Biochemist: A phenylalanine flanked by two others on a strand marks this site. The target is a CheY chemotaxis protein or CheY-like receiver domain from Chitinophagaceae, and the binder is an 85-residue minibinder.

Target: MQQDNPILVLDDDEDDLQMIREAGEVLQISNHFVFFKNGAELKTYLHESPVSPFLILCDVNMAKSSGFEVRKMLMEDESVRYKSVPFIFWSNHASEKQIQHAYDLPAQGFFFKSPNFQSLCATLSTIVAYWKHSQHPKKL

Starting binder: MTLAEKLLAAILDLKKRASKAVNENDIETVEEILLQLAPKLFAFTDLKFERILNGGKGASEEILDEIQEEFDEAALIAVMYLASQ

The two are predicted to dock like this:
């Protein structure tokens, strides 16, 4: 079902990817996580996958390409752009320019990373719960 | 009250209600509380953005740290209970 579709994670830092993998296991998140270290791999996956992802988490500050550049690349590719939402940025830091850019982009969220595993779990679980509700709303 | 103080108070209320709902095995209420934490996370992100845009002025580091700690605890109370169900 759509709410169990894959969660895609783009981050060029293996330690961050491993922390997210461990958080998904501890939280018993049912979605399959797929990890990417660069935007080209993510784009290729979106081209080849028969299903849209449940959501995309994308690091902003990466060595070769920023998360903003990756988002722009995906939005400019008509064959994948409808598959690239919800798209959520996850960053250690944000400059004034990056915050203004985040407000101007059609992204579905921006959150600050923490090296603290407990904070990562709290944030990840809240994001996942919110988007699962949005796809399968129940009485409030 | 400032926006940061209002946010902290709302999170503390949600944490108390989550603990009570867990003790009562009220799964539906725990789910609702986790959903209500999402707009608090969005508001917390906005407070951090405003501080950066204002050159470090705005909510103090102390209250932002407190908000972070209380949000984390409230969310984990809810989600760890739900994962055990």
């Amino acid at each position: 079902m759509q709410q169990d579709n894959p969660i895609l994670v783009l981050d060029d830092d293996e330690d961050d990817l491993q922390m997210i993998r461990e958080a998904g296991e501890v939280l018993q998140i049912s979605n399959h996580f797929v990890f990417f270290k660069n935007g080209a791999e993510l784009k290729t996956y979106l081209h080849e996958s028969p299903v849209s992802p449940f959501l995309i988490l994308c690091d902003v500050n990466m060595a070769k390409s920023s998360g903003f550049e990756v988002r722009k690349m995906l939005m400019e590719d008509e064959s994948v752009r409808y598959k690239s939402v919800p798209f959520i940025f996850w960053s250690n830091h944000a400059s004034e320019k990056q915050i203004q850019h985040a407000y101007d982009l059609p992204a579905q969220g921006f959150f600050f990373k923490s090296p603290n595993f407990q904070s990562l779990c709290a944030t990840l679980s809240t994001i996942v719960a919110y988007w699962k509700h949005s796809q399968h709303p129940k009485k409030l | 009250m400032t926006l940061a103080e209002k946010l902290l108070a709302a999170i503390l209320d949600l944490k108390k209600r989550a603990s009570k709902a867990v003790n009562e095995n009220d799964i539906e209420t725990v789910e609702e509380i986790l959903l209500q934490l999402a707009p608090k996370l969005f508001a917390f992100t906005d407070l951090k953005f405003e501080r950066i845009l204002n050159g470090g002025k705005g909510a103090s580091e102390e209250i932002l740290d407190e908000i972070q700690e209380e949000f984390d605890e409230a969310a984990l109370i809810a989600v760890m209970y739900l994962a055990s169900q």

How do they meet?

Structural biologist: The binder's second helix lies across the target's Phe110, Phe111 and Phe112 and nearby helical residues, including Ile99 and Tyr130. Its third helix follows the target helix from Gln118 to Thr126. All structures and outcomes here are computed, not measured.

Biochemist: How does predicted affinity respond to the binder change D72N?

Structural biologist: It falls. Asp72, on the binder's third helix, hydrogen-bonds to the target's Ser119 and rests against Ala122. Asparagine has a similar shape without the charge, but this design cannot be placed reliably, so the cause is unclear. The start remains the running best.

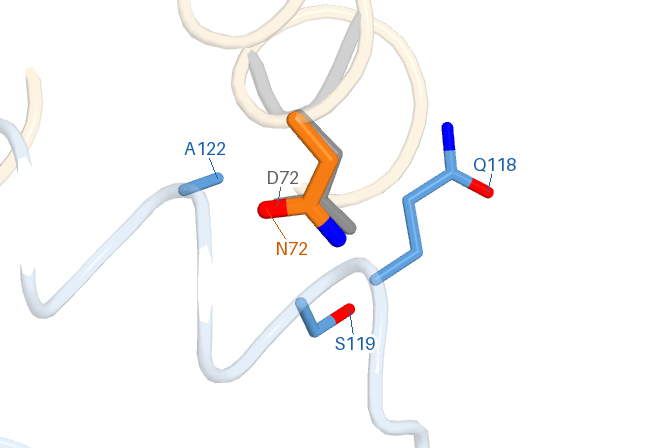
D72N overlaid on the earlier pose, with the old side chain gray, the new one orange, and target Gln118, Ser119 and Ala122 blue. Here and below, any dashes link polar atoms that lie close in one sampled model; the text follows the consensus of the predictions, so the two can differ.

Biochemist: What should D46P with D72Y do to target engagement?

Structural biologist: Probably weaken it greatly, so both are dropped. Binder Asp46, on the second helix, only grazes the target's Tyr103, and the new design has no dependable pose. Proline could disturb that helix, or tyrosine could be too bulky beside target Ser119; the effects cannot be separated.

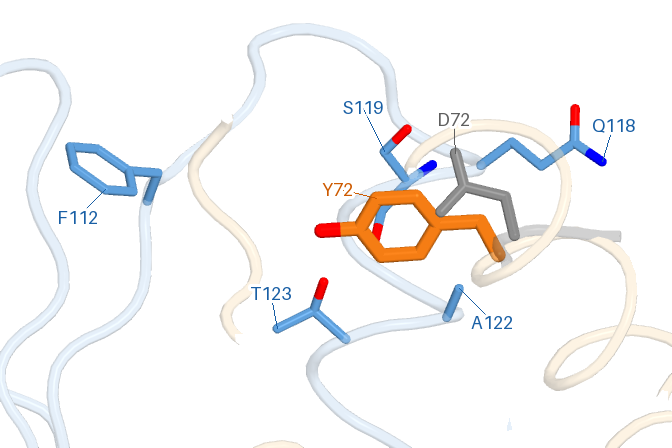
D72Y overlaid on the earlier pose, near target Ser119, Ala122 and Thr123.

Biochemist: Any binding benefit from F49N with D72F?

Structural biologist: None; the pair is a large predicted liability. Phe49, on the binder's second helix, nestles among the target's Ile99, Tyr103, Phe110 and Phe112. Asparagine would cover less of that hydrophobic patch, while phenylalanine at binder position 72 cannot make the side-chain hydrogen bond. Either might matter, but the new arrangement is uncertain.

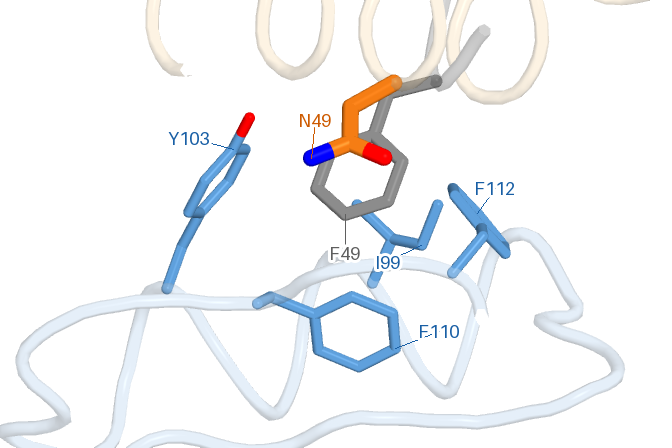
F49N among target Ile99, Tyr103, Phe110 and Phe112.

Biochemist: Is L41F favourable or unfavourable for binding?

Structural biologist: Strongly unfavourable, by prediction. Leu41 on the binder's second helix sits against the target's Phe111 and Thr126. No trustworthy placement emerges with phenylalanine, and I suspect its rigid ring is too large for the space.

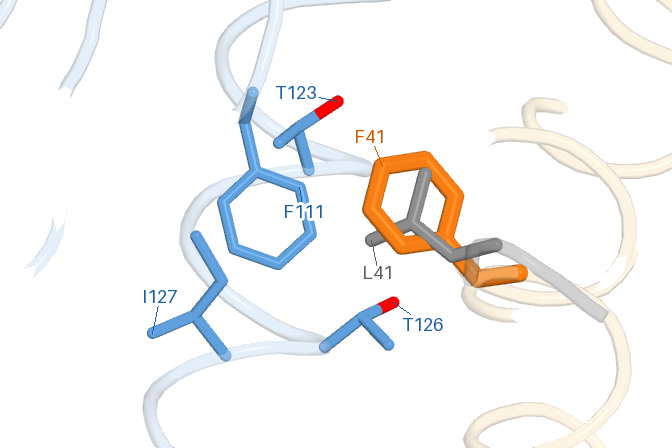
L41F beside target Phe111, Thr123, Thr126 and Ile127.

Biochemist: Does L35V give better affinity than the running best has?

Structural biologist: Yes, far better predicted affinity, and this design becomes the running best. Leu35 on the binder's second helix contacts only the target's His133, whereas valine also meets Ala129 and Tyr130. The shorter side chain may seat more snugly against that helix. The gain comes although binder Leu41 loses target Thr126 and binder Leu76 loses target Cys121.

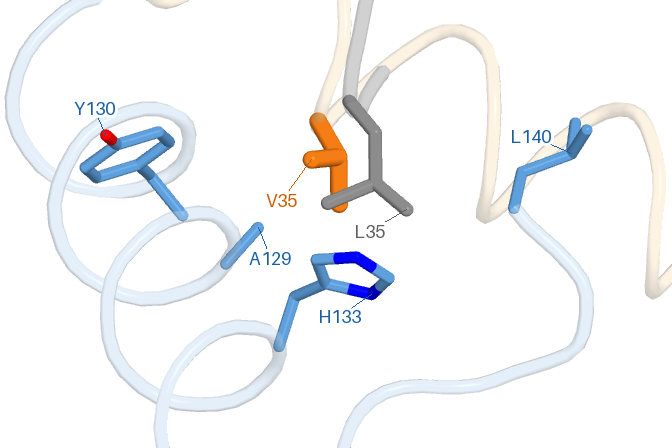
L35V beside target Ala129, Tyr130 and His133.

Biochemist: Is this binder improved by L41I with K48H?

Structural biologist: It appears not; predicted binding worsens sharply. Binder Leu41 now touches the target's Phe111 and Thr123, and isoleucine keeps only Phe111. Further along the helix, histidine retains Lys48's contact with target Phe112, while binder Leu76 loses target Ala122. Leucine's shape may matter at 41, though histidine could share the blame.

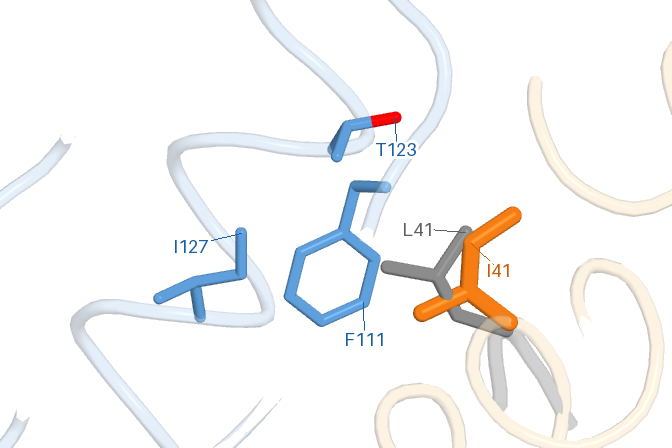
L41I beside target Phe111, Thr123 and Ile127.

Biochemist: What happens to predicted affinity with D72A?

Structural biologist: It falls steeply. Alanine gives up the hydrogen bond to the target's Ser119 and scarcely reaches either that residue or Ala122. As this is the only change, it suggests that the position needs a polar group long enough to meet the serine.

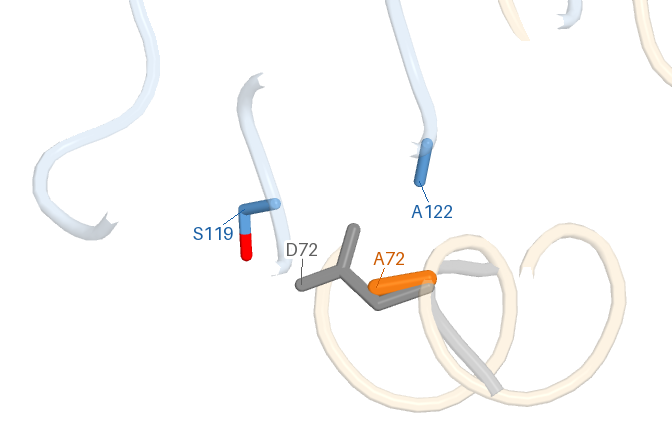
D72A opposite target Ser119 and Ala122.

Biochemist: Predict the consequence of L37I with L53F for engagement.

Structural biologist: Probably much weaker engagement. Both lie on the binder's second helix. Residue 37 skims the target's Thr126 either way, and Phe53 adds target Gln100 to leucine's contacts with Glu96 and Ile99. Other contacts form too, but binder Val35 loses target Tyr130 and binder Phe49 loses target Tyr103. Perhaps packing against those tyrosines is worth more than the additions.

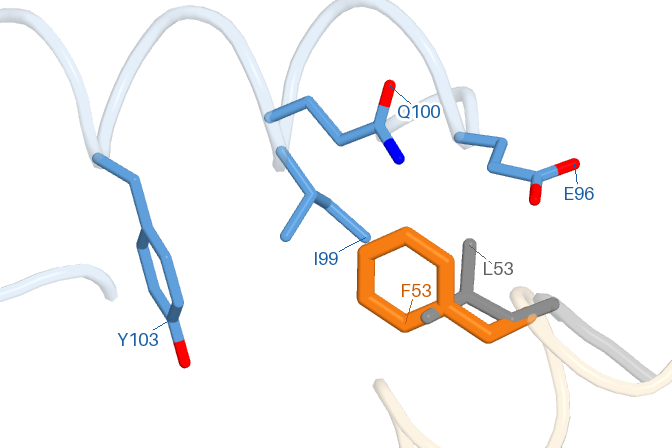
L53F near target Glu96, Ile99, Gln100 and Tyr103.

Biochemist: Is there any benefit from I63E with V79A?

Structural biologist: Yes, a predicted benefit, and both join Val35 in the running best. On the binder's third helix, residue 63 has no lasting target contact in either form. Val79 presses against the target's Leu27 and Ser125, which alanine hardly reaches. Meanwhile binder Leu34, Leu76 and Met80 gain target Ser125, Cys121 and Val26, respectively. Less bulk may let these neighbours settle in, though the glutamate could also contribute.

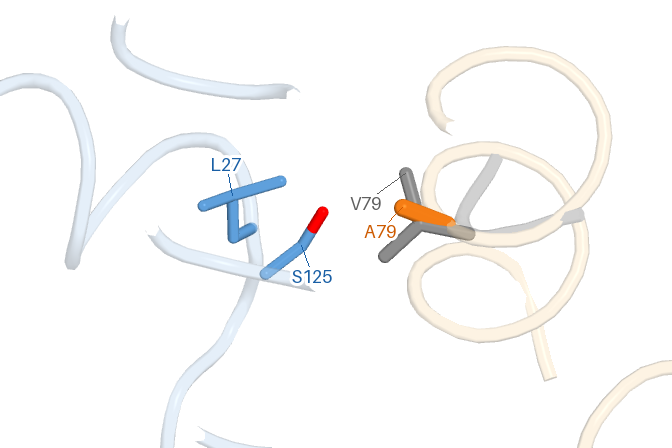
V79A beside target Leu27 and Ser125.

Biochemist: Would you call A79L favourable or unfavourable?

Structural biologist: Very unfavourable for predicted binding. Leucine restores packing against the target's Leu27 and Ser125, and binder Ile52 gains target Glu96. However, binder Leu34 loses target Ser125 and Thr126, and binder Leu76 loses target Cys121. That fits the idea that bulk at 79 props the helices apart, so alanine stays.

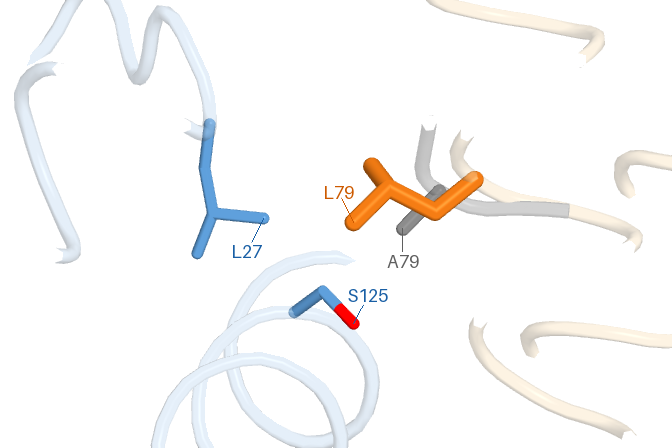
A79L beside target Leu27 and Ser125.

Biochemist: Does D46I with F49R beat the running best on affinity?

Structural biologist: No, predicted affinity is about equal, and neither is kept. Binder residue 46 trades a faint contact with the target's Tyr103 for one with Ala107. Arg49 loses target Tyr103 but retains Ile99, Phe110 and Phe112, plausibly through its long hydrocarbon stem. Elsewhere, binder Val35 loses target Tyr130 and binder Thr45 loses its hydrogen bond to the target's Phe110 backbone. New packing by binder Phe42 and Thr45 may compensate.

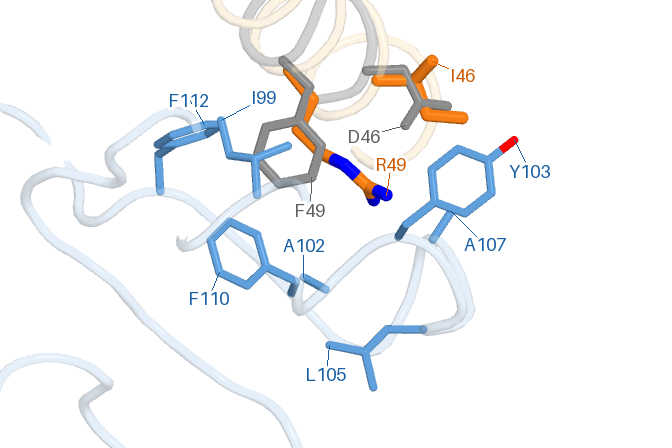
F49R and D46I near target Ile99, Tyr103, Ala107, Phe110 and Phe112.

Biochemist: Do L34F and A83Y improve the binder?

Structural biologist: It appears not; modelled binding worsens. On the second helix, Phe34 keeps leucine's contacts with the target's Ser125, Thr126 and Ala129. On the third, Ala83 meets target Leu27 and Gln28, but tyrosine meets only Leu27. Binder Val35 also loses target Ala129 and Tyr130, and binder Met80 loses target Val26. Either ring might be lifting its neighbours away.

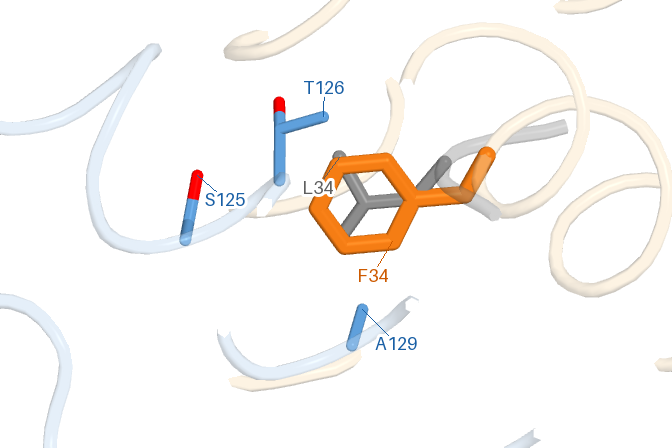
L34F against target Ser125, Thr126 and Ala129.

Biochemist: Describe the effect of I52M on predicted affinity.

Structural biologist: It holds steady. Ile52 on the binder's second helix touches the target's Ile99, and flexible methionine reaches Phe112 as well. Binder Phe42 gains target Gln108, but binder Thr45 loses its bond to the target backbone. These shifts may cancel, and the running best keeps isoleucine.

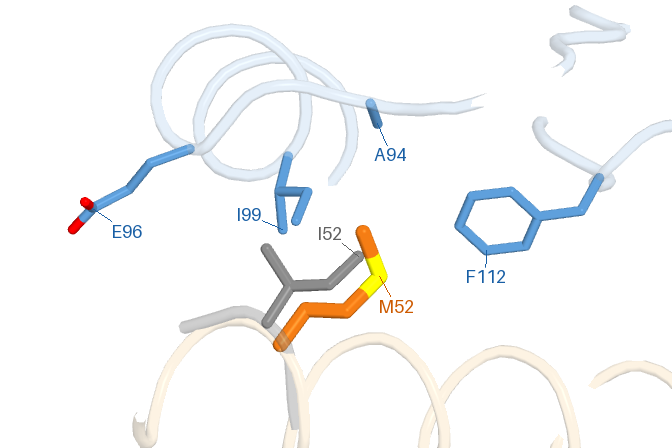
I52M near target Ala94, Glu96, Ile99 and Phe112.

Biochemist: What would D72N do to engagement in the current running best?

Structural biologist: Probably nothing much, so aspartate stays. Asparagine preserves the hydrogen bond to the target's Ser119 and the packing there and at Ala122, while binder Leu41 gains target Thr123. The charge seems dispensable here. Since the same change sets the starting design back, its effect apparently depends on the rest of the binder.

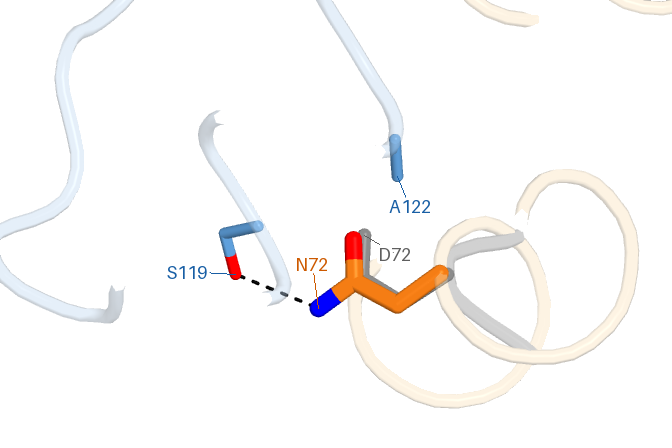
D72N opposite target Ser119 and Ala122.

Biochemist: Does binding gain anything from A75L with L76V?

Structural biologist: No, they are a severe predicted liability. On the binder's third helix, Ala75 sits against the target's Ala122, and Leu76 spans target Gln118, Cys121 and Ala122. Leucine might crowd the first spot and valine underfill the second, but there is no reliable pose to check that against.

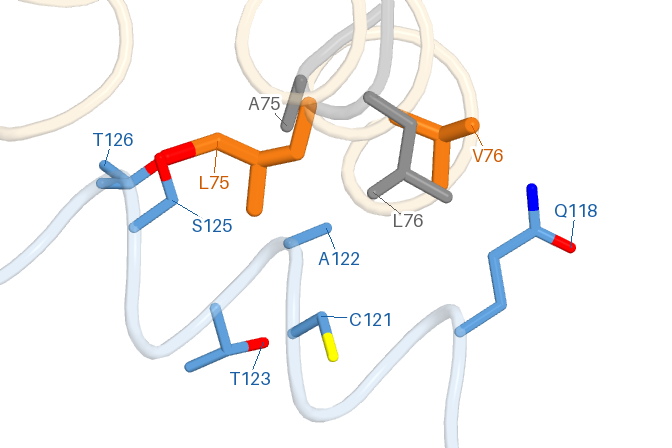
A75L and L76V near target Gln118, Cys121 and Ala122.

Biochemist: And is L37R favourable or unfavourable?

Structural biologist: Highly unfavourable, the prediction says. Binder Leu37 only brushes the target's Thr126, and the arginine design cannot be placed with confidence, so contacts do not explain it. A long, charged side chain might disrupt the binder's own packing.

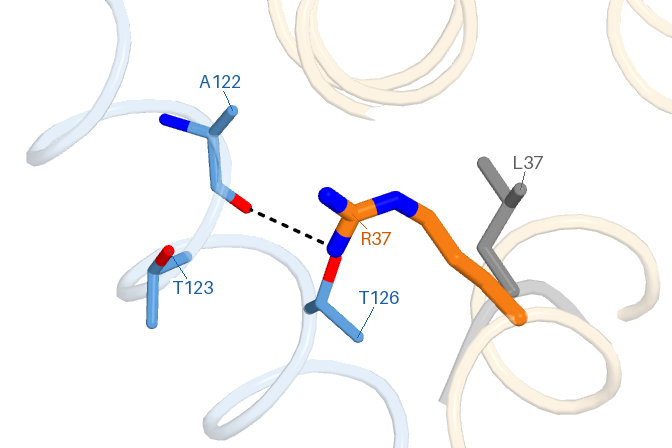
L37R near target Ala122, Thr123 and Thr126.

Biochemist: Which design comes out best overall?

Structural biologist: The one carrying L35V, I63E and V79A. Its predicted binding is far better than the start's, and its interface is modelled with confidence.

Its sequence: MTLAEKLLAAILDLKKRASKAVNENDIETVEEILVQLAPKLFAFTDLKFERILNGGKGASEEELDEIQEEFDEAALIAAMYLASQ

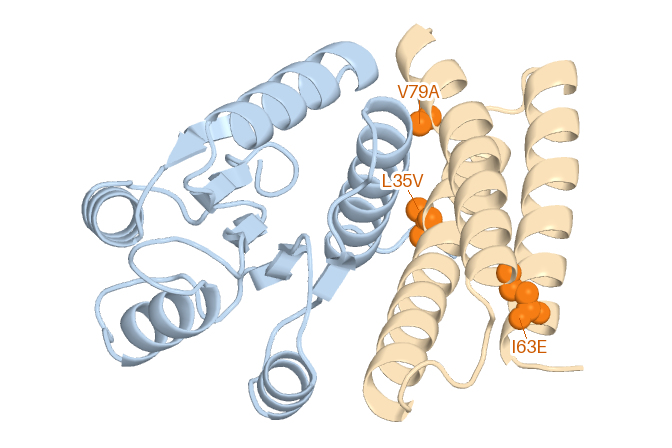
The whole final complex, with the target pale blue, the binder pale orange and the side chains changed from the start as orange spheres.

Biochemist: So what does this target want from a binder?

Structural biologist: The predictions favour a closely fitted, mostly hydrophobic face. On the binder's second helix, that means leucine at 34 and compact Val35 and Ala38 along the target helix bearing Ala129 and Tyr130, with Leu41 and Phe42 against target Phe111. Binder Thr45 bonds to the strand's backbone, while Lys48, Phe49, Ile52 and Leu53 cover the patch around target Ile99 and Phe112. There is latitude there: methionine is tolerated at 52, as is arginine at 49 alongside D46I.

On the third helix, they favour a compact hydrogen-bonding residue at 72 for target Ser119, with aspartate the safer choice. Small alanines at 75, 79 and 83 sit among the larger Phe71, Leu76 and Met80, although only 79 is varied alone. They argue against phenylalanine at 41, arginine at 37, alanine at 72 and leucine at 79, and more generally against bulk that wins a local contact at its neighbours' expense.